# Designing a minibinder against TonB

The target is the energy transducer TonB from Hymenobacter.

Target sequence: MRPHFTGGDAALISYMTKNMHYPDGARQLKVTGKVYIRFILSAAGRITDASVVRGPGGGLNEEALRLVWLMPPWQPGYQRGQAVRVVCTMPIEFQL

Starting binder sequence: MIEAEFELLDVREIKEPGFFVVQYIARDVKSGEEFWIGAPVDVNKDGSLDFDEIVIFKLSGDEDLTQDVDLNSEFLNQLKPKIRKIIKETLKKQ

Folding the sequences together gives this model.
Amino acid sequence: MRPHFTGGDAALISYMTKNMHYPDGARQLKVTGKVYIRFILSAAGRITDASVVRGPGGGLNEEALRLVWLMPPWQPGYQRGQAVRVVCTMPIEFQL
Amino acid sequence: MIEAEFELLDVREIKEPGFFVVQYIARDVKSGEEFWIGAPVDVNKDGSLDFDEIVIFKLSGDEDLTQDVDLNSEFLNQLKPKIRKIIKETLKKQ
């Protein structure tokens, strides 16, 4: 069973909306786009590692990392009935 | 004013871009309601700490309460001295 953000996709969207801080420099230079973050979820659903796979830069990569590191625990992934460590990749989109 | 107990879950230094994340469970003593808290903290060159808004997630019903300004301020004010102590101890071990 795949892991999912606690509360599902609606809660994830709400988290992003409520917690994203568009960096001032990126806003001034009109830098937009998707940052792809690879992260690891522990068997307890906690973020234990996160890195940028690809992103537009300009401060957006750093804000995306902050958002991932501040996430509450996810519902963990399961394999053969046991919670397991899972590697995930997620796009975080920045629009003006 | 919320009377809350705080349980430390994790202290993590994120070297790039350079900040700490401190995580707690807060439990409202009167209601028993529990909240997950993520606190981002920057360390300035002079060693002082800059606190930003914490992330607050109500565990019963999976509700993000970060934008509840009064709750955010209340929890953050109670957590600041605890977080300063923990970060100071973490930096000593380096």

Every structure and every effect on binding described here is a computed prediction, not a measurement.

## Aspartate 52 to glutamate

What happens when the binder's aspartate 52, in a loop, becomes glutamate?

Result: Predicted binding is about the same, so the starting design stays. Asp52 only grazes the target's His21, and the longer Glu52 finds no steady partner. Elsewhere, binder Thr66 stops packing against target Asn19, at no evident cost.

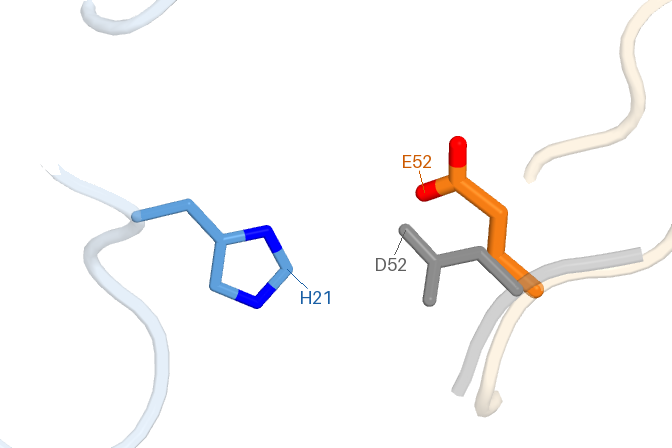
Aspartate 52 to glutamate near target His21, with the old side chain gray, the new one orange and the target blue. Dashes in these pictures mark polar contacts in a single prediction; the text goes by what most predictions agree on, which may be fewer bonds.

## Threonine 66 to leucine and glutamine 67 to leucine

How does the binder fare with leucine at both of these loop positions?

Result: The mutant is predicted to bind worse and is dropped. In the starting design, Thr66 hydrogen-bonds to target Asn19, and Gln67 to the backbone of target Lys18. Leucine side chains can make neither bond, which may explain the loss, but the mutant cannot be placed reliably and neither mutation can be blamed alone.

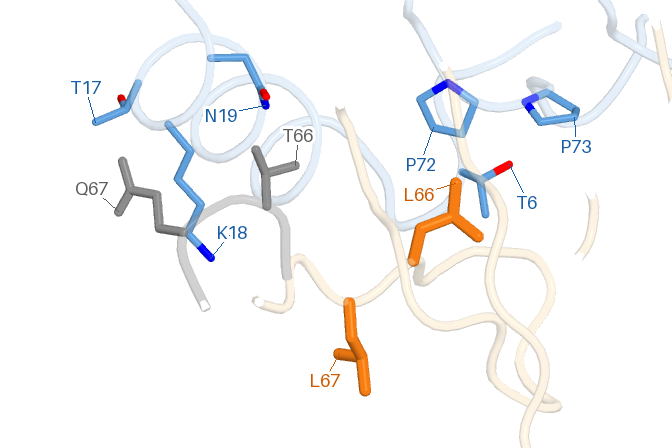
Threonine 66 and glutamine 67 to leucine, overlaid on the earlier pose near target Lys18 and Asn19.

## Aspartate 62 to glutamate

Does lengthening aspartate 62 to glutamate, in the binder's sixth strand, matter?

Result: The prediction is essentially unchanged, and the mutation is not kept. Asp62 rests against target Thr6 and Gly7, while Glu62 carries the same charge and meets only Thr6.

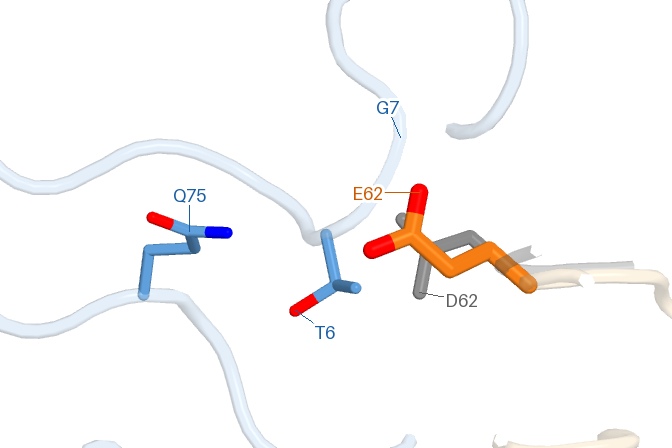
Aspartate 62 to glutamate, with target Thr6, Gly7 and Gln75.

## Proline 40 to tryptophan

What follows from changing proline 40, in the binder's third strand, to tryptophan?

Result: This mutation is predicted to destabilize the complex, so proline stays. Pro40 sits against target Leu70, and a bulky indole ring may not fit there, though the mutant's placement is too uncertain to confirm this.

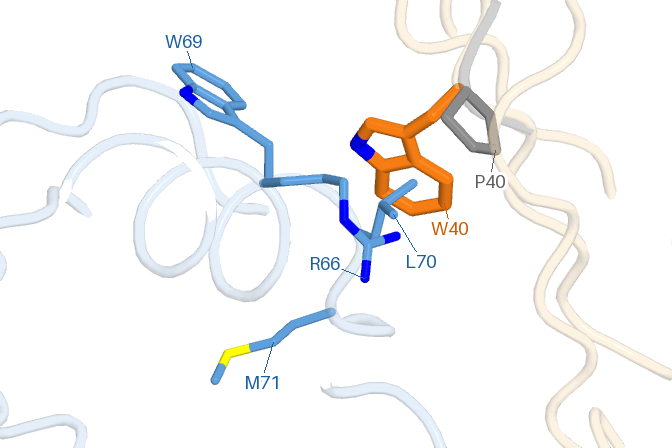
Proline 40 to tryptophan, overlaid on the earlier pose near target Arg66, Trp69, Leu70 and Met71.

## Phenylalanine 57 to tryptophan

How does the starting design respond when phenylalanine 57, in its fifth strand, becomes tryptophan?

Result: It is predicted to bind about as well as before, and Phe57 stays. Either ring lies against target Phe5 and Pro72. Changes elsewhere may offset each other: binder Arg12 gains a hydrogen bond to the backbone of target Thr48, while binder Val21 leaves target Leu70 and binder Asp64 loses its hold on target Lys18.

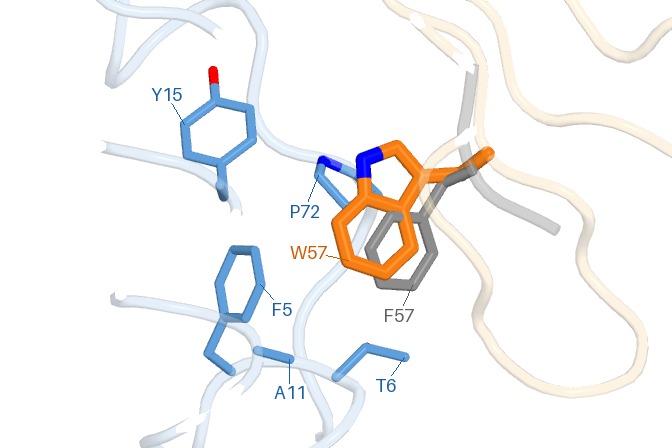
Phenylalanine 57 to tryptophan, with target Phe5, Tyr15 and Pro72.

## Phenylalanine 19 to histidine and phenylalanine 57 to tyrosine

What if the binder takes histidine at 19, in its second strand, together with tyrosine at 57?

Result: Worse binding is predicted, and the pair is discarded. Phe19 only brushes target Arg66, whereas Phe57 meets the nonpolar Phe5 and Pro72 of the target. Both replacements add polarity, but with no dependable model of the mutant complex, the cause remains open.

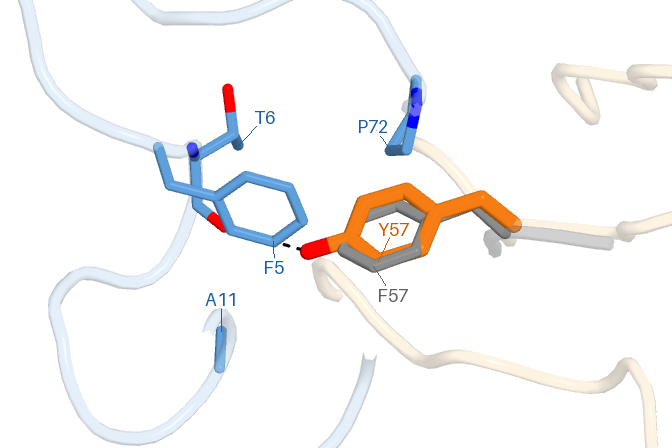
Phenylalanine 57 to tyrosine, with target Phe5, Thr6, Ala11 and Pro72.

## Isoleucine 14 to tyrosine

What does changing isoleucine 14 to tyrosine do in the binder's first strand?

Result: The change is predicted to destabilize the complex and is not kept. Ile14 offers a compact, nonpolar surface to target Trp69. Tyrosine may be too long or too polar for this spot, although where the mutant sits is unclear.

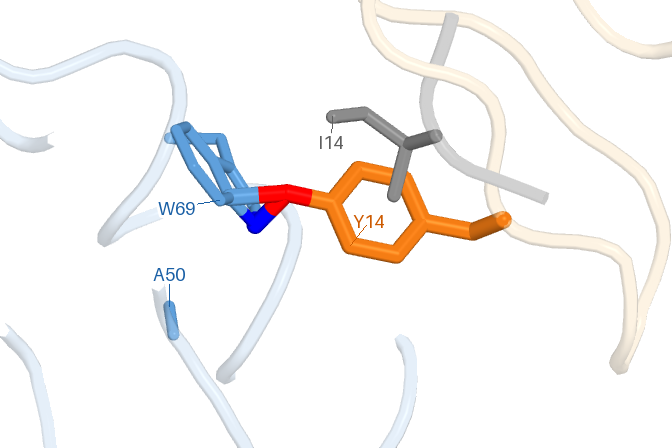
Isoleucine 14 to tyrosine, with target Ala50 and Trp69.

## Glutamine 23 to arginine

How does the binder fare when glutamine 23, in its second strand, becomes arginine?

Result: This mutant is predicted to bind far better and becomes the best design so far. Gln23 hardly reaches target Arg46 and Trp69. Arg23 lies against Trp69 and hydrogen-bonds to the backbone of target Ile47, probably helped by its long stem and hydrogen-donating tip.

Nearby, binder Leu9 and Ile14 gain contact with target Arg46 and Arg66 respectively, and binder Arg12 bonds to the backbone of target Thr48. Binder Pro17 leaves target Glu62, and binder Asp64 loosens from target Lys18.

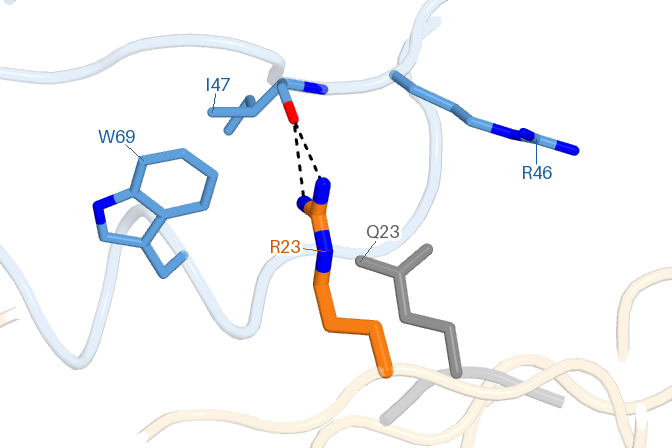
Glutamine 23 to arginine, with target Arg46, Ile47 and Trp69.

## Tryptophan 36 to valine

With Arg23 in place, what happens when tryptophan 36, in the binder's third strand, becomes valine?

Result: Far worse binding is predicted, so tryptophan stays. Its broad ring spans target Leu70, Met71, Pro72 and Pro73. Valine is presumably too small to cover that stretch, and the mutant has no convincing bound arrangement.

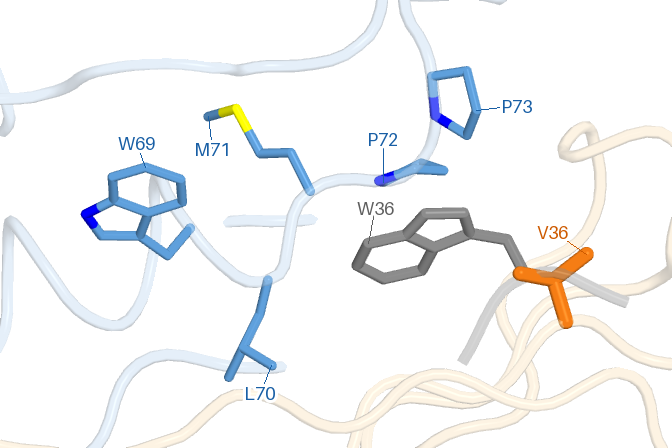
Tryptophan 36 to valine, with target Trp69 through Pro73.

## Phenylalanine 57 to tryptophan, alongside Arg23

What does phenylalanine 57 to tryptophan do in a binder that carries Arg23?

Result: Here it is predicted to stabilize the complex, and it is carried forward. In this background Phe57 contacts only target Pro72, while the larger Trp57 also reaches the target's aromatic Phe5 and Tyr15. In the starting design phenylalanine already meets Phe5, which may be why the same mutation is neutral there.

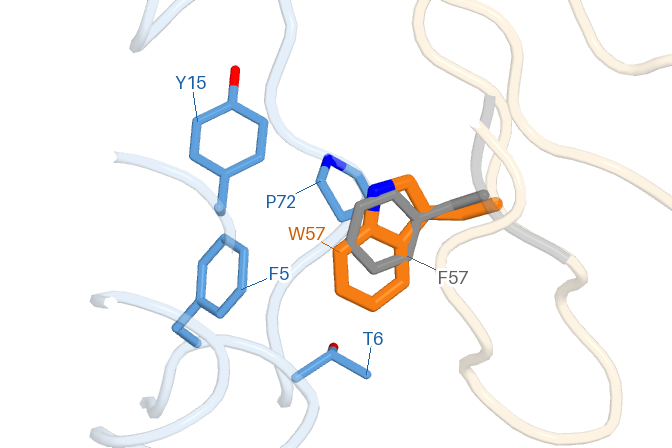
Phenylalanine 57 to tryptophan, with target Phe5, Thr6, Tyr15 and Pro72.

## Aspartate 64 to asparagine

Does changing aspartate 64 to asparagine, in the binder's sixth strand, make a difference?

Result: The mutant is predicted to bind worse than the best design so far and is set aside. Asp64 only skims target Lys18 and Asn19, and Asn64 skims these and Tyr15, so the contacts explain little. Losing a negative charge near the positive Lys18 is a plausible cause.

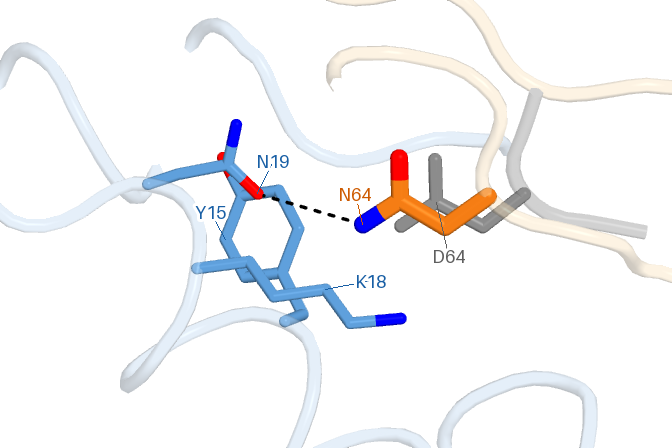
Aspartate 64 to asparagine, with target Tyr15, Lys18 and Asn19.

## Arginine 12 to isoleucine and glutamine 67 to tyrosine

What comes of pairing isoleucine at 12, in the binder's first strand, with tyrosine at loop position 67?

Result: Together they are predicted to destabilize the complex, and neither is kept. Ile12 still meets target Trp69 but loses arginine's hydrogen bond to the backbone of target Thr48. Tyr67 lies against target Lys18 and bonds to its backbone, where Gln67 now makes only slight contact.

Binder Ile14 also shifts from target Arg66 to Leu65, and binder Lys15 leaves target Glu62. The lost Thr48 bond may outweigh the gains, but the mutations are not tested separately.

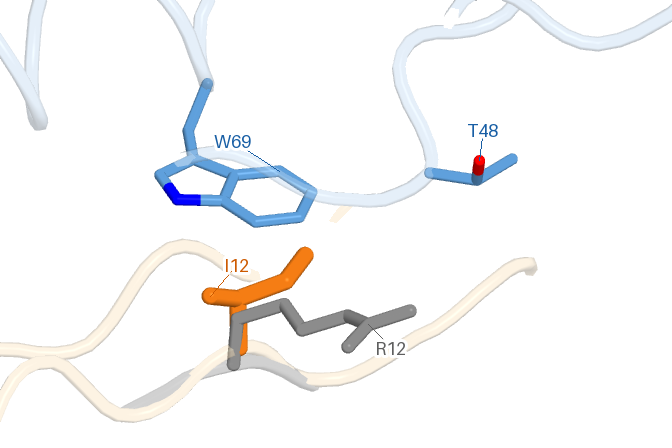
Arginine 12 to isoleucine, with target Thr48 and Trp69.

## Aspartate 62 to asparagine

What if the binder's aspartate 62 becomes uncharged asparagine?

Result: Predicted binding holds about level, and Asp62 stays. Both side chains rest on target Thr6. Since glutamate is also tolerated, neither charge nor exact length seems important here.

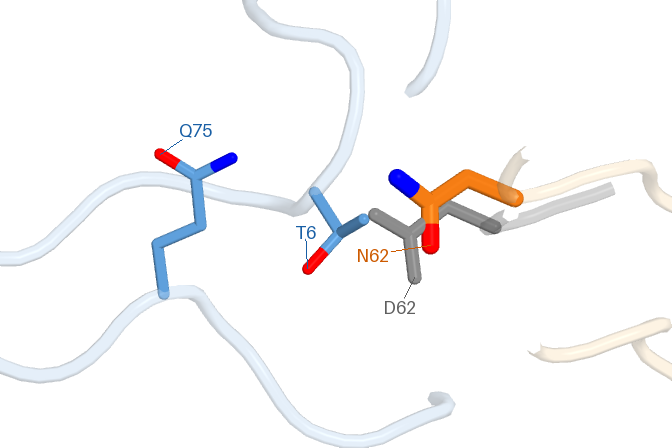
Aspartate 62 to asparagine, with target Thr6 and Gln75.

## Phenylalanine 19 to threonine

How does the binder respond when phenylalanine 19 becomes threonine?

Result: Better binding is predicted, making this the best design so far. Phe19 at this stage leans on target Arg66, whereas Thr19 has no steady target contact. Meanwhile, binder Trp36 gains a hydrogen bond to the backbone of target Leu70. The benefit may be indirect, with a smaller residue well suited to strands letting the binder settle differently.

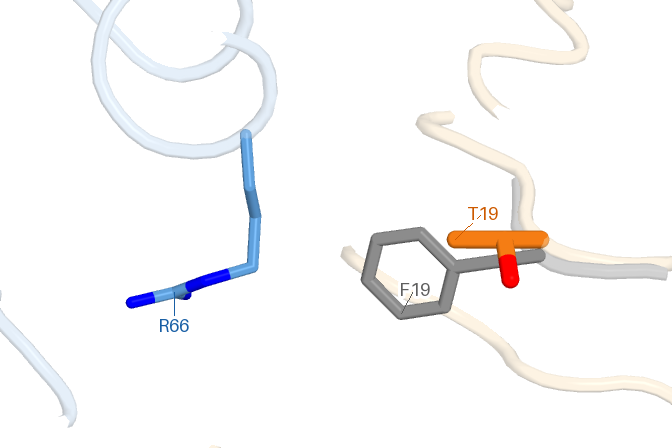
Phenylalanine 19 to threonine, with target Arg66.

## Proline 17 to alanine and aspartate 42 to asparagine

What happens when the binder takes alanine at loop position 17 and asparagine at 42, in its third strand?

Result: The pair is predicted to stabilize the complex greatly, and both are carried forward. Ala17 meets target Glu62, where Pro17 has no lasting contact, and position 42 has no steady partner either way. Binder Glu16 and Ile14 also reach Glu62 as binder Lys15 leaves it, and Ile14 trades target Trp69 for Leu65. Removing proline's rigid ring may let the loop adjust, but neither mutation can be credited alone.

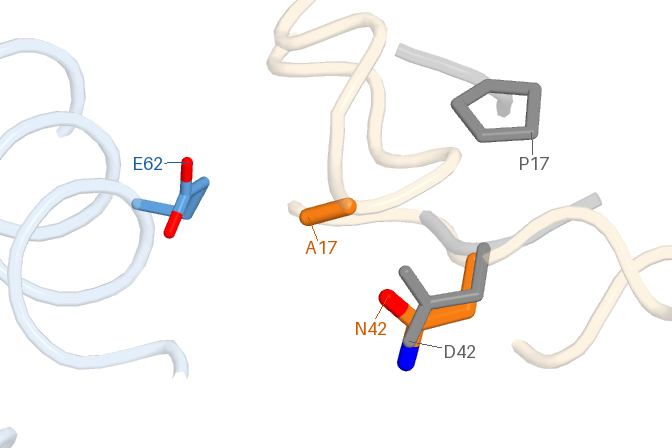
Proline 17 to alanine and aspartate 42 to asparagine, with target Glu62 and the old binder overlaid on the new pose.

## Tryptophan 36 to valine, in the updated binder

With Ala17, Thr19, Asn42 and Trp57 now in the binder, what does tryptophan 36 to valine do?

Result: The mutant is predicted to bind worse, and Trp36 remains. Tryptophan now hydrogen-bonds to the backbone of target Met71 and covers Met71 through Pro73, while valine reaches only Pro73. Binder Trp57 and Asp62 also lose target Phe5 and Thr6 respectively, suggesting that Trp36 helps seat its neighbors.

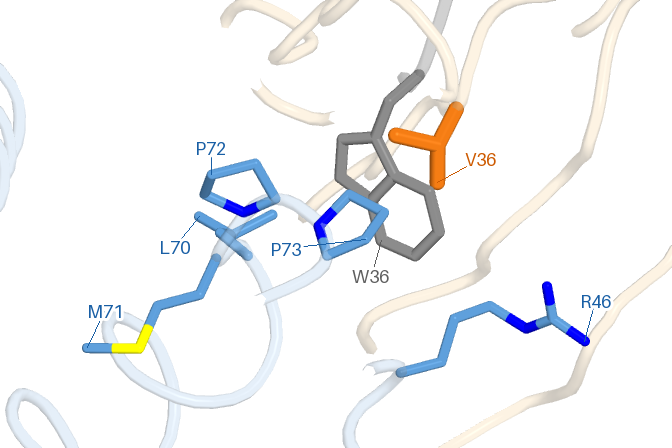
Tryptophan 36 to valine, with target Arg46 and Leu70 through Pro73.

## Arginine 23 to glutamine

What follows from returning the binder's arginine 23 to glutamine?

Result: This reversal is predicted to destabilize the complex severely, so arginine stays. Gln23 hydrogen-bonds to the backbone of target Trp69, but gives up arginine's packing on that residue and its bond to the backbone of target Ile47. The new bond appears to be a poor substitute.

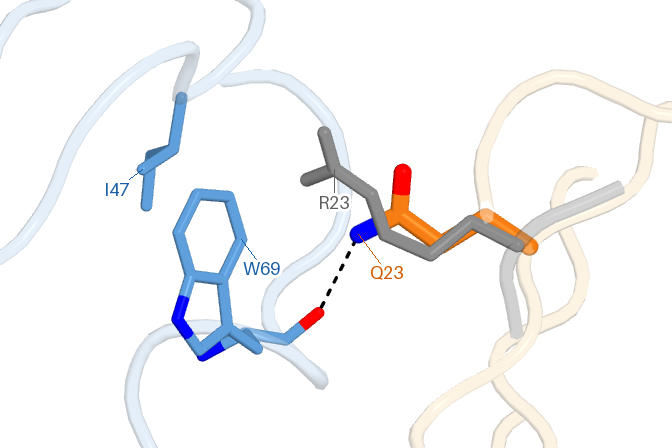
Arginine 23 to glutamine, with target Ile47 and Trp69.

## Glutamine 67 to asparagine

Does shortening glutamine 67 to asparagine, in a binder loop, change anything?

Result: No clear change in binding is predicted, and Gln67 stays. Asn67 rests against target Lys18, which glutamine only grazes. Binder Thr19 also gains contact with target Arg66, and binder Trp57 with target Thr6, so added contacts need not improve a prediction.

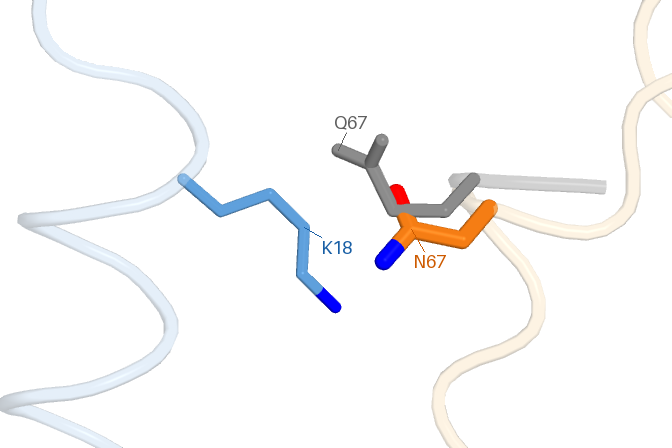
Glutamine 67 to asparagine, with target Lys18.

## The final design

The best design overall carries proline 17 to alanine, phenylalanine 19 to threonine, glutamine 23 to arginine, aspartate 42 to asparagine and phenylalanine 57 to tryptophan. It is predicted to bind far better than the starting design, with a confidently modelled interface.

Final binder sequence: MIEAEFELLDVREIKEAGTFVVRYIARDVKSGEEFWIGAPVNVNKDGSLDFDEIVIWKLSGDEDLTQDVDLNSEFLNQLKPKIRKIIKETLKKQ

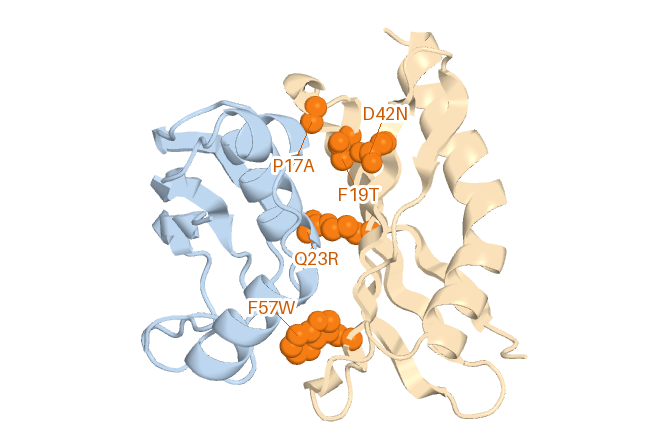
The final complex, with the target pale blue, the binder pale orange and side chains that differ from the start as orange spheres.

## What this target wants from a binder

The predictions favor a binder that covers the target from Trp69 to Pro73 and hydrogen-bonds to its exposed backbone. The best-supported choices are arginine at binder position 23, reaching target Ile47 and Trp69, and tryptophan at 36, spanning target Met71 to Pro73. With Arg23 present, tryptophan is also favored at 57, against target Phe5 and Pro72.

Around these, the models favor compact nonpolar side chains: binder Val21, Pro40 and Val55 on target Leu70, and binder Ile14 on the target helix bearing Glu62, Leu65 and Arg66. They also support keeping binder Asp64, which forms a salt bridge with target Lys18 in the final design, and probably binder Arg12, bonded to the backbone of target Thr48. Threonine is preferred to phenylalanine at binder position 19, Ala17 and Asn42 are favored as a pair, and positions 52, 62 and 67 tolerate conservative changes.

In the binder, the predictions argue against shrinking Trp36, returning Arg23 to glutamine, neutralizing Asp64, placing large aromatic rings at 14 or 40, and putting leucine at both 66 and 67.